Nanobody design against a Prevotella DUF3127 domain-containing protein

Target, possibly one domain of the full protein: MEDLENVVFKVKALQPVVKGISQRDGQAWQRRDVVLEAEENVVYPDALVATLHGSMIEKFTLQEGDRLKVSLHYGVRQWQDRWFNDIRIIKFERV

Starting nanobody (VHH), numbered sequentially: QVQLQESGGGLVQAGGSLRLSCAASGSKISDYVITWYRQAPGKQREWVATMDLDGSTYYASSVEGRFTLSRDNAKNTVYLQMNSLKPEDTAVYYCNLWNGGDDYWGQGTQVTVSS

In silico complex, binder last:
């Protein structure tokens, strides 16, 4: 979504890194959920959870309070007949 | 100066295959997160696939199982193998290299899938 690429987000929270091994191909994976809060002058700023994957977690470290422009992929995943958002951080620019 | 040259686009019938290439000069592709995007006329740019620094690959659900990323570090080139192509895959495909600071884009290559 190109319109959100111009929004500045603040990193509100970083969840723990979750690691595992894919049953499909045996490759190690890791993910980290990041709570992004839009930097706007309102009582309840827009916010979302987006996920970092793979080696970018340790290579391009984020901290609470970082101000970013983000490129996001907006996906879904299904679990037990329920649908959940699966929003991925593809890349980011520190502001 | 990092420069990117996409190639391999063209016209193909539904069910067919194409292989896109993104050749880089001025830096090693192994130093970058490599991403393919696509943009159809009148549509927003859409993420297609990413190769992480360690070579791990990730795909949008719309292409998973049909598209495969690979790279040849000796040729400094990344490839997107596109199989079982559908008319909705019609778009200009862009290669992007990003290293946490630097952000480089190619000019794009047109893929047209006829029914």
């Amino acid at each position: 979504m190109e319109d959100l690429e111009n929004v500045v987000f603040k990193v509100k929270a970083l969840q723990p890194v979750v690691k595992g091994i894919s049953q499909r191909d045996g490759q190690a994976w890791q993910r980290r959920d990041v709570v992004l809060e839009a930097e706007e002058n309102v009582v309840y700023p827009d916010a979302l959870v987006a996920t970092l994957h793979g080696s970018m977690i340790e290579k391009f470290t984020l901290q609470e309070g970082d101000r970013l422009k983000v490129s996001l992929h907006y996906g879904v995943r299904q679990w037990q007949d329920r649908w959940f958002n699966d929003i991925r951080i593809i890349k980011f620019e520190r502001v | 100066q990092v420069q990117l040259q996409e190639s391999g686009g063209g016209l193909v019938q539904a069910g067919g295959s194409l292989r896109l290439s993104c050749a880089a000069s001025g830096s090693k592709i192994s130093d970058y997160v490599i991403t393919w995007y696509r943009q159809a006329p009148g549509k927003q740019r859409e993420w297609v696939a990413t190769m992480d620094l360690d070579g791990s690959t990730y795909y949008a659900s719309s292409v998973e199982g049909r598209f495969t990323l690979s790279r040849d570090n000796a040729k400094n080139t990344v490839y997107l193998q596109m199989n079982s192509l559908k008319p909705e895959d019609t778009a200009v495909y862009y290669c992007n290299l990003w290293n946490g600071g630097d952000d480089y884009w190619g000019q794009g290559t047109q893929v047209t899938v006829s029914s």

All structures and effects described here are computed, and none has been confirmed by experiment.

Design 1. Asp31→Gly/Thr50→Tyr/Leu53→Thr improves predicted binding over the starting nanobody. In CDR2, Thr50 only grazes target Ile90, whereas the longer, aromatic Tyr50 rests against target Ile90 and His73 and hydrogen-bonds to the histidine. Thr53 gives up the leucine's packing on target Lys59 and Phe60, and position 31 in CDR1 has no steady contact either way. The pose shifts, adding framework hydrogen bonds from Tyr37 to target Ser71 and from Gln44 to target Asn6. Tyr50 is a plausible contributor, but the changes are not separated. This design becomes the reference.

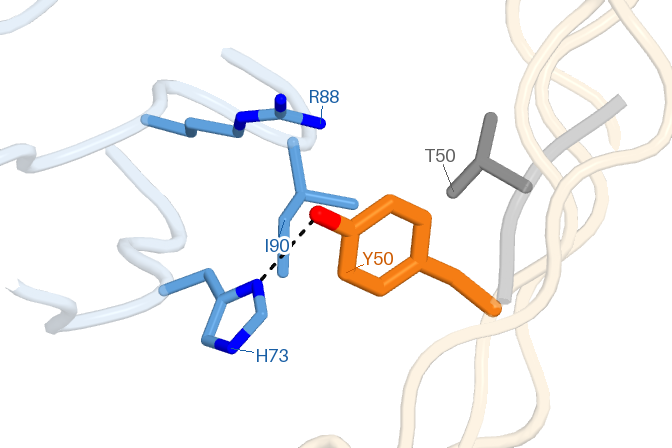
Thr50→Tyr beside target His73, Arg88 and Ile90, with the old side chain in gray, the new one in orange and target residues in blue. Throughout, dashed lines are the polar contacts of just the one model drawn; some don't hold up in repeat predictions, and the text doesn't count them.

Design 2. With Gly31→Asp/Tyr50→Thr/Thr53→Pro, computed binding goes down sharply. The model finds no reliable placement for the nanobody. Two changes restore starting residues, removing the ring that meets target His73 and Ile90. The third puts proline in CDR2, where its restricted backbone may distort the loop. The reference stays.

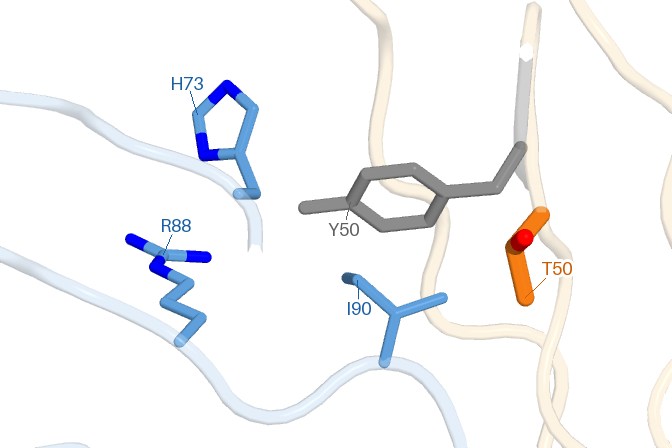
Tyr50→Thr with target His73, Arg88 and Ile90.

Design 3. Asn99→Asp makes the modelled interaction much weaker. The binding geometry becomes uncertain, although Asn99 in CDR3 only brushes target Met56 and Lys59. A negative charge near a lysine might seem favorable, so these contacts do not explain the loss. Asn99 is kept.

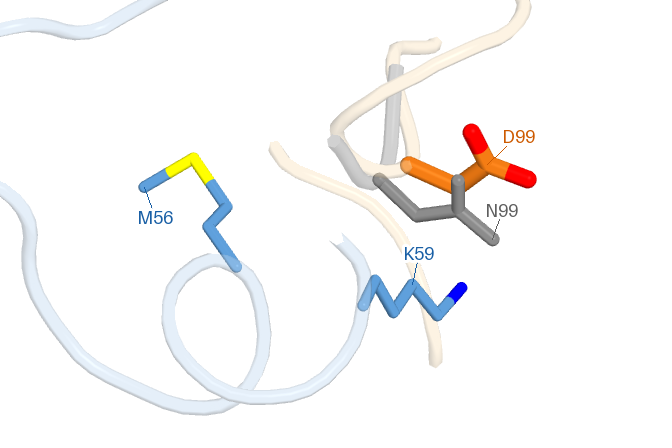
Asn99→Asp near target Met56 and Lys59.

Design 4. Predicted binding is greatly reduced by Val33→Leu/Thr53→Gln/Trp98→Asp. In the reference, Trp98 of CDR3 lies against target Met56, Ile90, Lys91 and Phe92 and hydrogen-bonds to the Phe92 backbone, while Val33 also meets target Met56. A small, charged aspartate probably suits this largely nonpolar surface poorly, though the larger residues at 33 and 53 may contribute. No dependable pose emerges, and the changes are dropped.

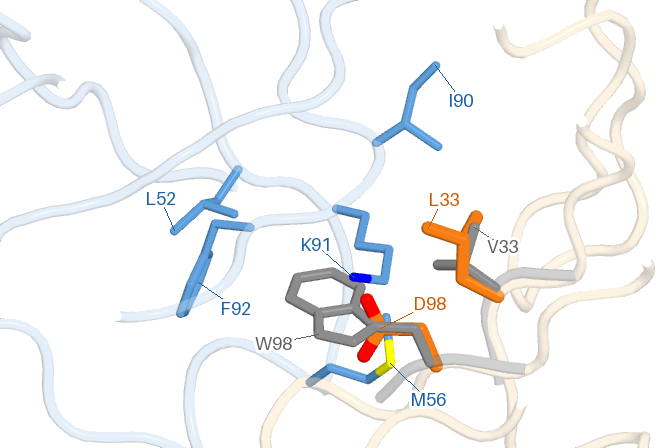
Trp98→Asp and Val33→Leu laid onto the reference pose, with target Met56, Ile90, Lys91 and Phe92.

Design 5. Gly101→Ser raises computed binding. The glycine in CDR3 has no steady target contact, and the serine makes only a glancing one with target Lys59. That hardly accounts for the gain, which could instead come from a less flexible loop. Ser101 is carried into the new reference.

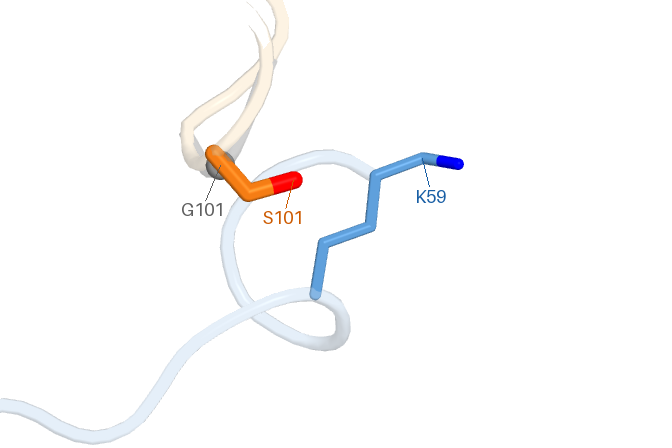
Gly101→Ser near target Lys59.

Design 6. Val33→Ile/Thr53→Glu/Asn96→Ser leaves the modelled interaction far weaker. Val33 and Thr53 sit at the edge of contact, the first with target Met56 and Ile90 and the second with target Gly54, while Asn96 in CDR3 leans on target Lys91. Larger side chains may crowd the first two sites, and serine may fall short of the lysine. Without a trustworthy pose these possibilities remain open. The reference is retained.

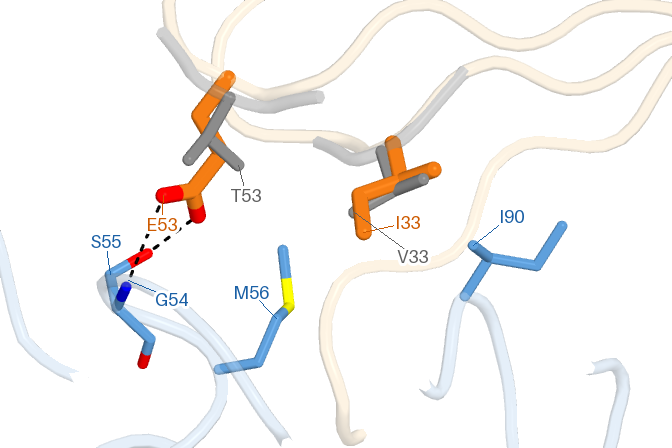
Thr53→Glu and Val33→Ile with target Gly54, Ser55, Met56 and Ile90.

Design 7. Computed binding drops steeply with Tyr50→Ile/Trp98→Tyr/Asn99→Tyr. Isoleucine cannot reproduce the Tyr50 hydrogen bond to target His73. The other changes alter the ring over target Ile90, Lys91 and Phe92 and add bulk near target Met56 and Lys59. The complex is not convincingly placed, and no single change can be blamed. None is kept.

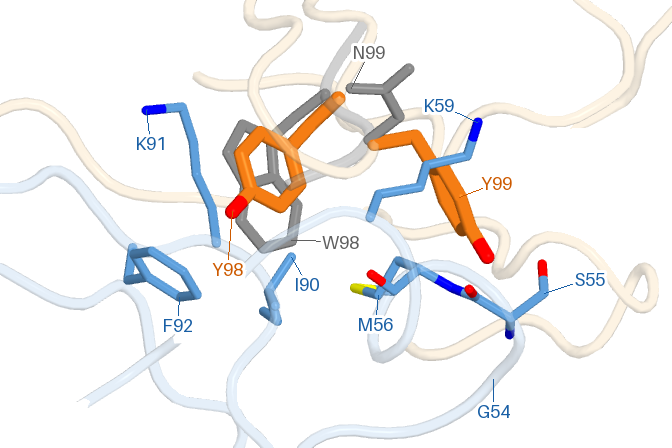
Trp98→Tyr and Asn99→Tyr laid onto the reference pose, with target Met56, Lys59, Ile90, Lys91 and Phe92.

Design 8. Tyr58→Phe/Tyr59→Ala/Asn96→Ser reduces predicted binding by a wide margin. Tyr58 in CDR2 rests on target His73 and hydrogen-bonds to target Arg88, a bond that phenylalanine has no hydroxyl to make. Tyr59 has no steady target contact but may support the fold, and Ser96 again shortens a side chain that meets target Lys91. The pose is unresolved, and the reference stands.

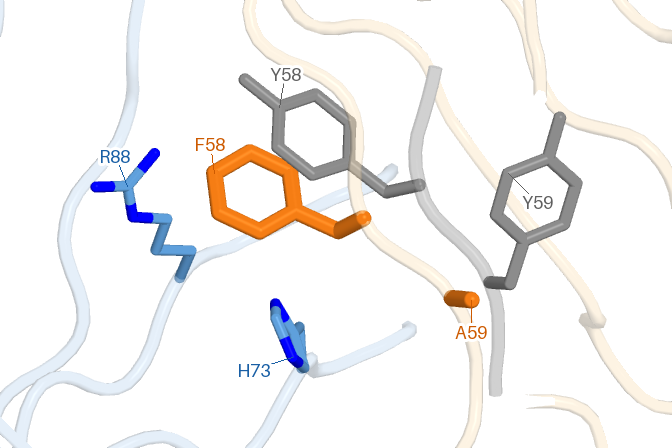
Tyr58→Phe and Tyr59→Ala with target His73 and Arg88.

Design 9. Under Ser56→Tyr/Tyr58→Phe/Asn99→Asp, the modelled interaction gets much weaker. Here a pose is available. Phe58 lies against target His73 and Arg88 but lacks the hydrogen bond to the arginine, while Tyr56 just reaches target Gln27 and Asp99 skims target Phe60. Elsewhere, Val33 and Thr53 gain contacts, but Asp52 loses its salt bridge to target Arg88 and Trp105 leaves target Lys91. Asp99 is a suspect because it was harmful alone in design 3. The set is discarded.

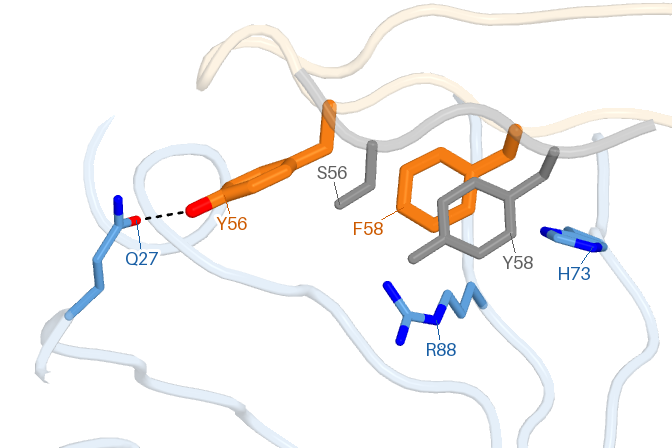
Tyr58→Phe and Ser56→Tyr with target Gln27, His73 and Arg88.

Design 10. Tyr50→Glu/Asp103→Ile sends computed binding far down. Glutamate replaces the ring on target His73 and Ile90 with a flexible, charged side chain. In CDR3, isoleucine relieves the closeness of Asp103 to the like-charged target Glu93, but also removes its salt bridge to target Lys91. Either lost contact could explain why no credible pose is found. The reference is unchanged.

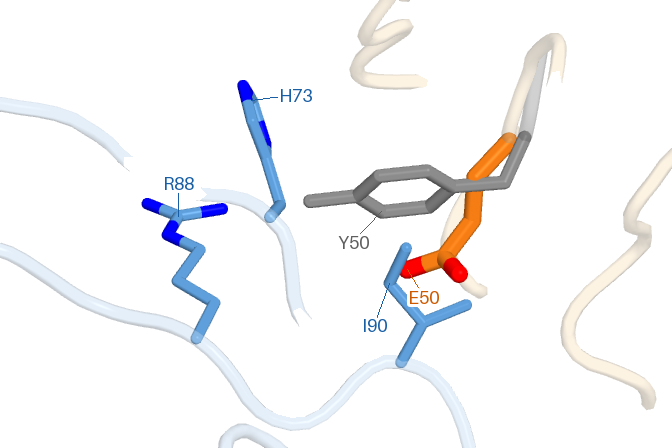
Tyr50→Glu laid onto the reference pose, with target His73, Arg88 and Ile90.

Design 11. Predicted binding is reduced with Trp98→Phe. The smaller ring still lies on target Lys91 and Phe92 and trades target Ile90 for Met56. Lacking the indole NH, it loses the hydrogen bond to the target Phe92 backbone. A new bond from the Gly31 backbone to target Ser55 apparently does not compensate in this setting. The reference keeps Trp98.

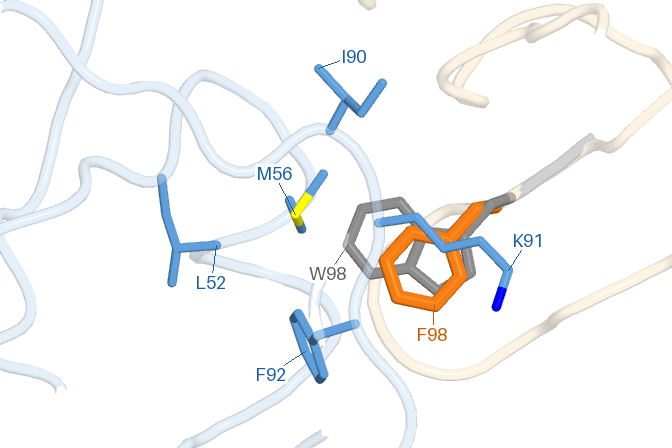
Trp98→Phe with target Met56, Ile90, Lys91 and Phe92.

Design 12. Tyr32→Asn weakens the modelled interaction greatly. Tyr32 in CDR1 has no steady contact with the target, yet replacing it leaves the nanobody's position in doubt. The contacts offer no explanation, though an effect on loop shape in this sequence is possible. The change is not adopted.

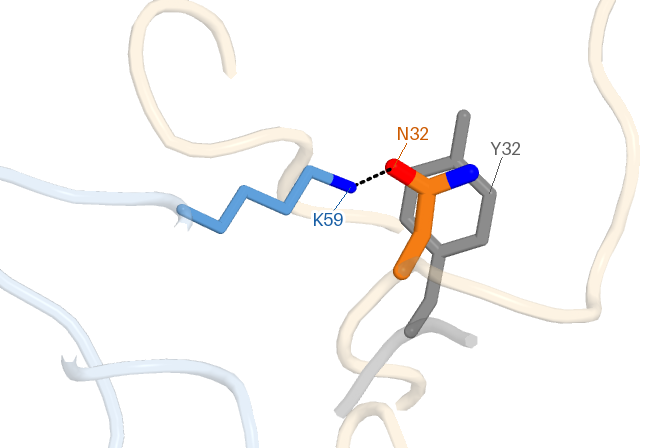
Tyr32→Asn with target Lys59.

Design 13. With Asp102→Thr, predicted binding is heavily reduced. This CDR3 aspartate also has no lasting contact with the target, so the loss of a well-defined pose cannot be traced to any broken interaction with it. The reference remains design 5.

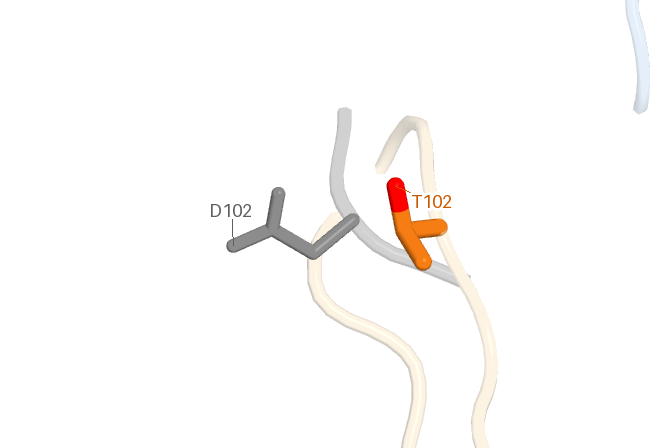
Asp102→Thr, with no target residue close enough to be drawn.

Design 14. Ser56→Tyr/Trp98→Phe makes the modelled interaction stronger. Where Ser56 in CDR2 has no steady partner, the longer tyrosine hydrogen-bonds to target Gln27. Phe98 sits against target Phe60, Lys91 and Phe92, without the tryptophan's backbone bond. Val33 gains packing on target Met56 and Phe60 and Thr53 bonds to target Ser55, although the salt bridge from Asp52 to target Arg88 goes. The only difference from design 11 is Tyr56, so it supplies the improvement alongside Phe98; design 9 shows that it does not rescue every combination. Both changes enter the reference.

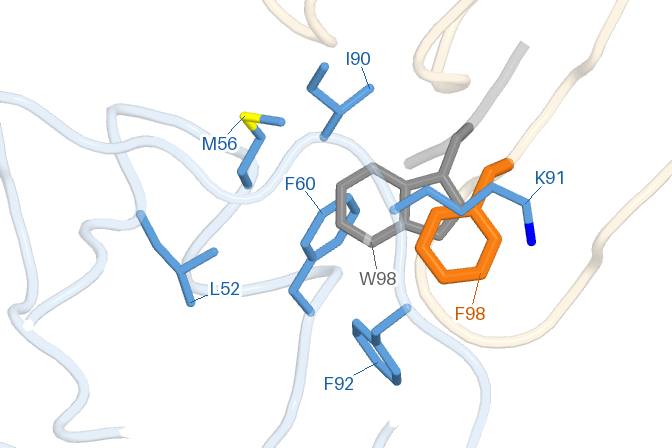
Trp98→Phe with target Met56, Phe60, Ile90, Lys91 and Phe92.

Design 15. Computed binding goes up with Tyr32→Asn. Unlike the tyrosine, Asn32 engages the target, hydrogen-bonding to its Lys59. Val33 and Thr35 also settle onto target Ile90, and Tyr37 onto target Lys91. The same change was very harmful in design 12, so its benefit appears to depend on Tyr56, Phe98 or both, perhaps through how they seat the nanobody. This design is now the reference.

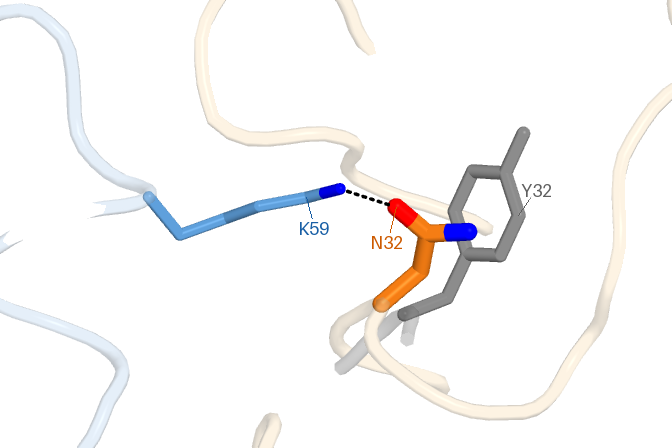
Tyr32→Asn beside target Lys59.

Design 16. Lys28→Ala/Asp102→Thr leaves predicted binding essentially unchanged. Neither position, in CDR1 and CDR3 respectively, has a steady target contact before or after. Tyr58 loses its packing on target Arg88 without an evident cost. The reference is kept.

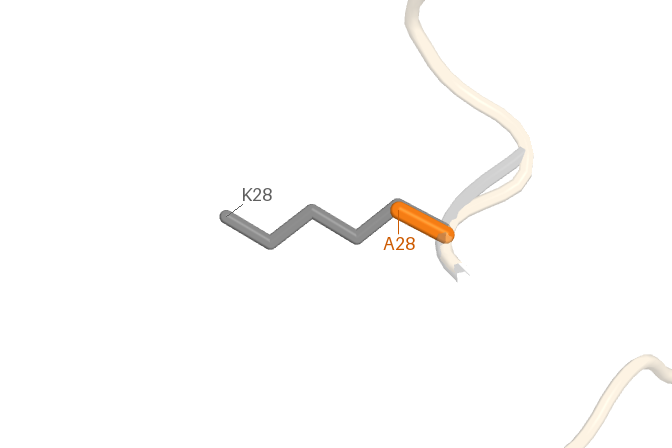
Lys28→Ala, with no target residue near enough to be drawn.

Design 17. The modelled interaction gets far weaker with Asp54→Gln. Asp54 in CDR2 sits against target Ser55, at the start of a short helix, and hydrogen-bonds to both its side chain and its backbone. A short carboxylate is well suited to capping a helix in this way, and the longer, neutral glutamine probably cannot match it. The pose becomes unreliable, and Asp54 stays.

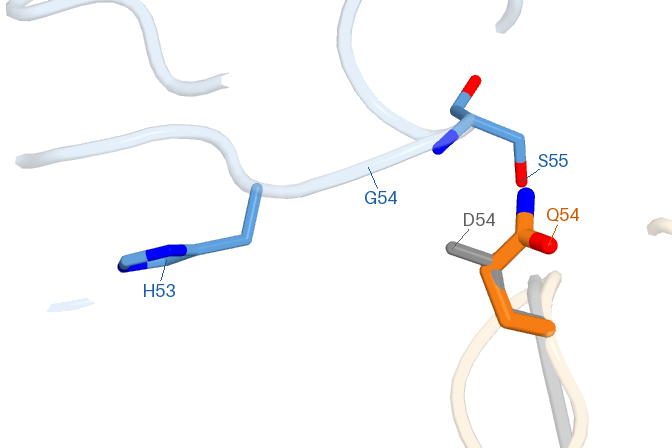
Asp54→Gln laid onto the reference pose, with target His53, Gly54 and Ser55.

Design 18. Tyr50→Thr/Thr53→Pro/Asn99→Asp causes a large fall in computed binding. Thr53 now hydrogen-bonds to target Ser55 and the Met56 backbone and lies against target Met56 and Lys59. Proline has no hydroxyl for such bonding, Thr50 removes the ring from target His73 and Ile90, and Asp99 was already harmful alone on an earlier reference. The model cannot place the complex securely, and the changes are rejected together.

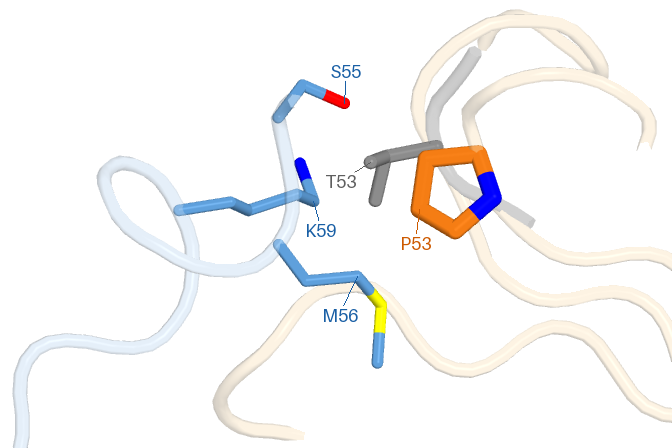
Thr53→Pro with target Ser55, Met56 and Lys59.

Design 19. Asp102→Thr has no clear effect on predicted binding. Neither side chain makes steady contact with the target. The result agrees with design 16 and contrasts with design 13, suggesting that the present reference tolerates a change that the earlier one does not. Asp102 is retained.

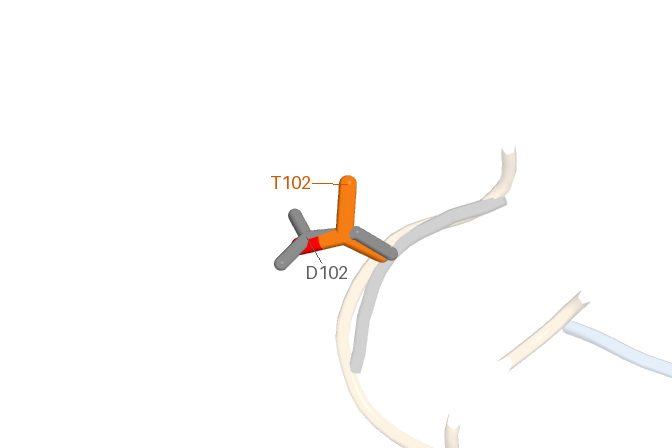
Asp102→Thr, with no target residue within drawing distance.

The best overall is design 15, with far stronger predicted binding than the start and a confidently modelled interface. It carries Asp31→Gly/Tyr32→Asn/Thr50→Tyr/Leu53→Thr/Ser56→Tyr/Trp98→Phe/Gly101→Ser.

Final nanobody: QVQLQESGGGLVQAGGSLRLSCAASGSKISGNVITWYRQAPGKQREWVAYMDTDGYTYYASSVEGRFTLSRDNAKNTVYLQMNSLKPEDTAVYYCNLFNGSDDYWGQGTQVTVSS

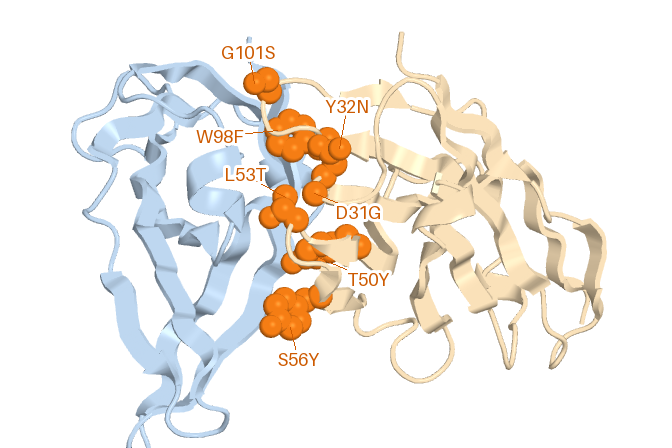
The whole final complex, with the target in pale blue, the nanobody in pale orange and side chains that differ from the start as orange spheres.

The predictions favor a binder that covers the target's strand surface with aromatic rings. Trp47, Tyr50 and Tyr58 gather around target His73, Arg88 and Ile90, with both tyrosines also making hydrogen bonds. Phe98 covers target Phe60, Lys91 and Phe92, and is favored here together with Tyr56, which reaches target Gln27. A small nonpolar Val33 fits against target Phe60 and Ile90. Target Lys91 is met by Tyr37, Asn96 and Trp105, and by the negative charge of Asp103.

Along the target's helix and the loop after it, the predictions favor short polar side chains: Thr53 and Asp54 at target Ser55, Asn32 at target Lys59, and Ser101, with the Gly100 backbone, at target Thr61. They argue against Gln54 and Asp99, each very costly alone. Replacing Tyr50 or Tyr58, putting aspartate at 98, or putting proline or a long polar residue at 53 also looks unfavorable, though these are tested only in combinations. Effects at positions 32, 98 and 102 appear to depend on the rest of the nanobody, so an earlier result there should not be assumed to hold once the reference changes.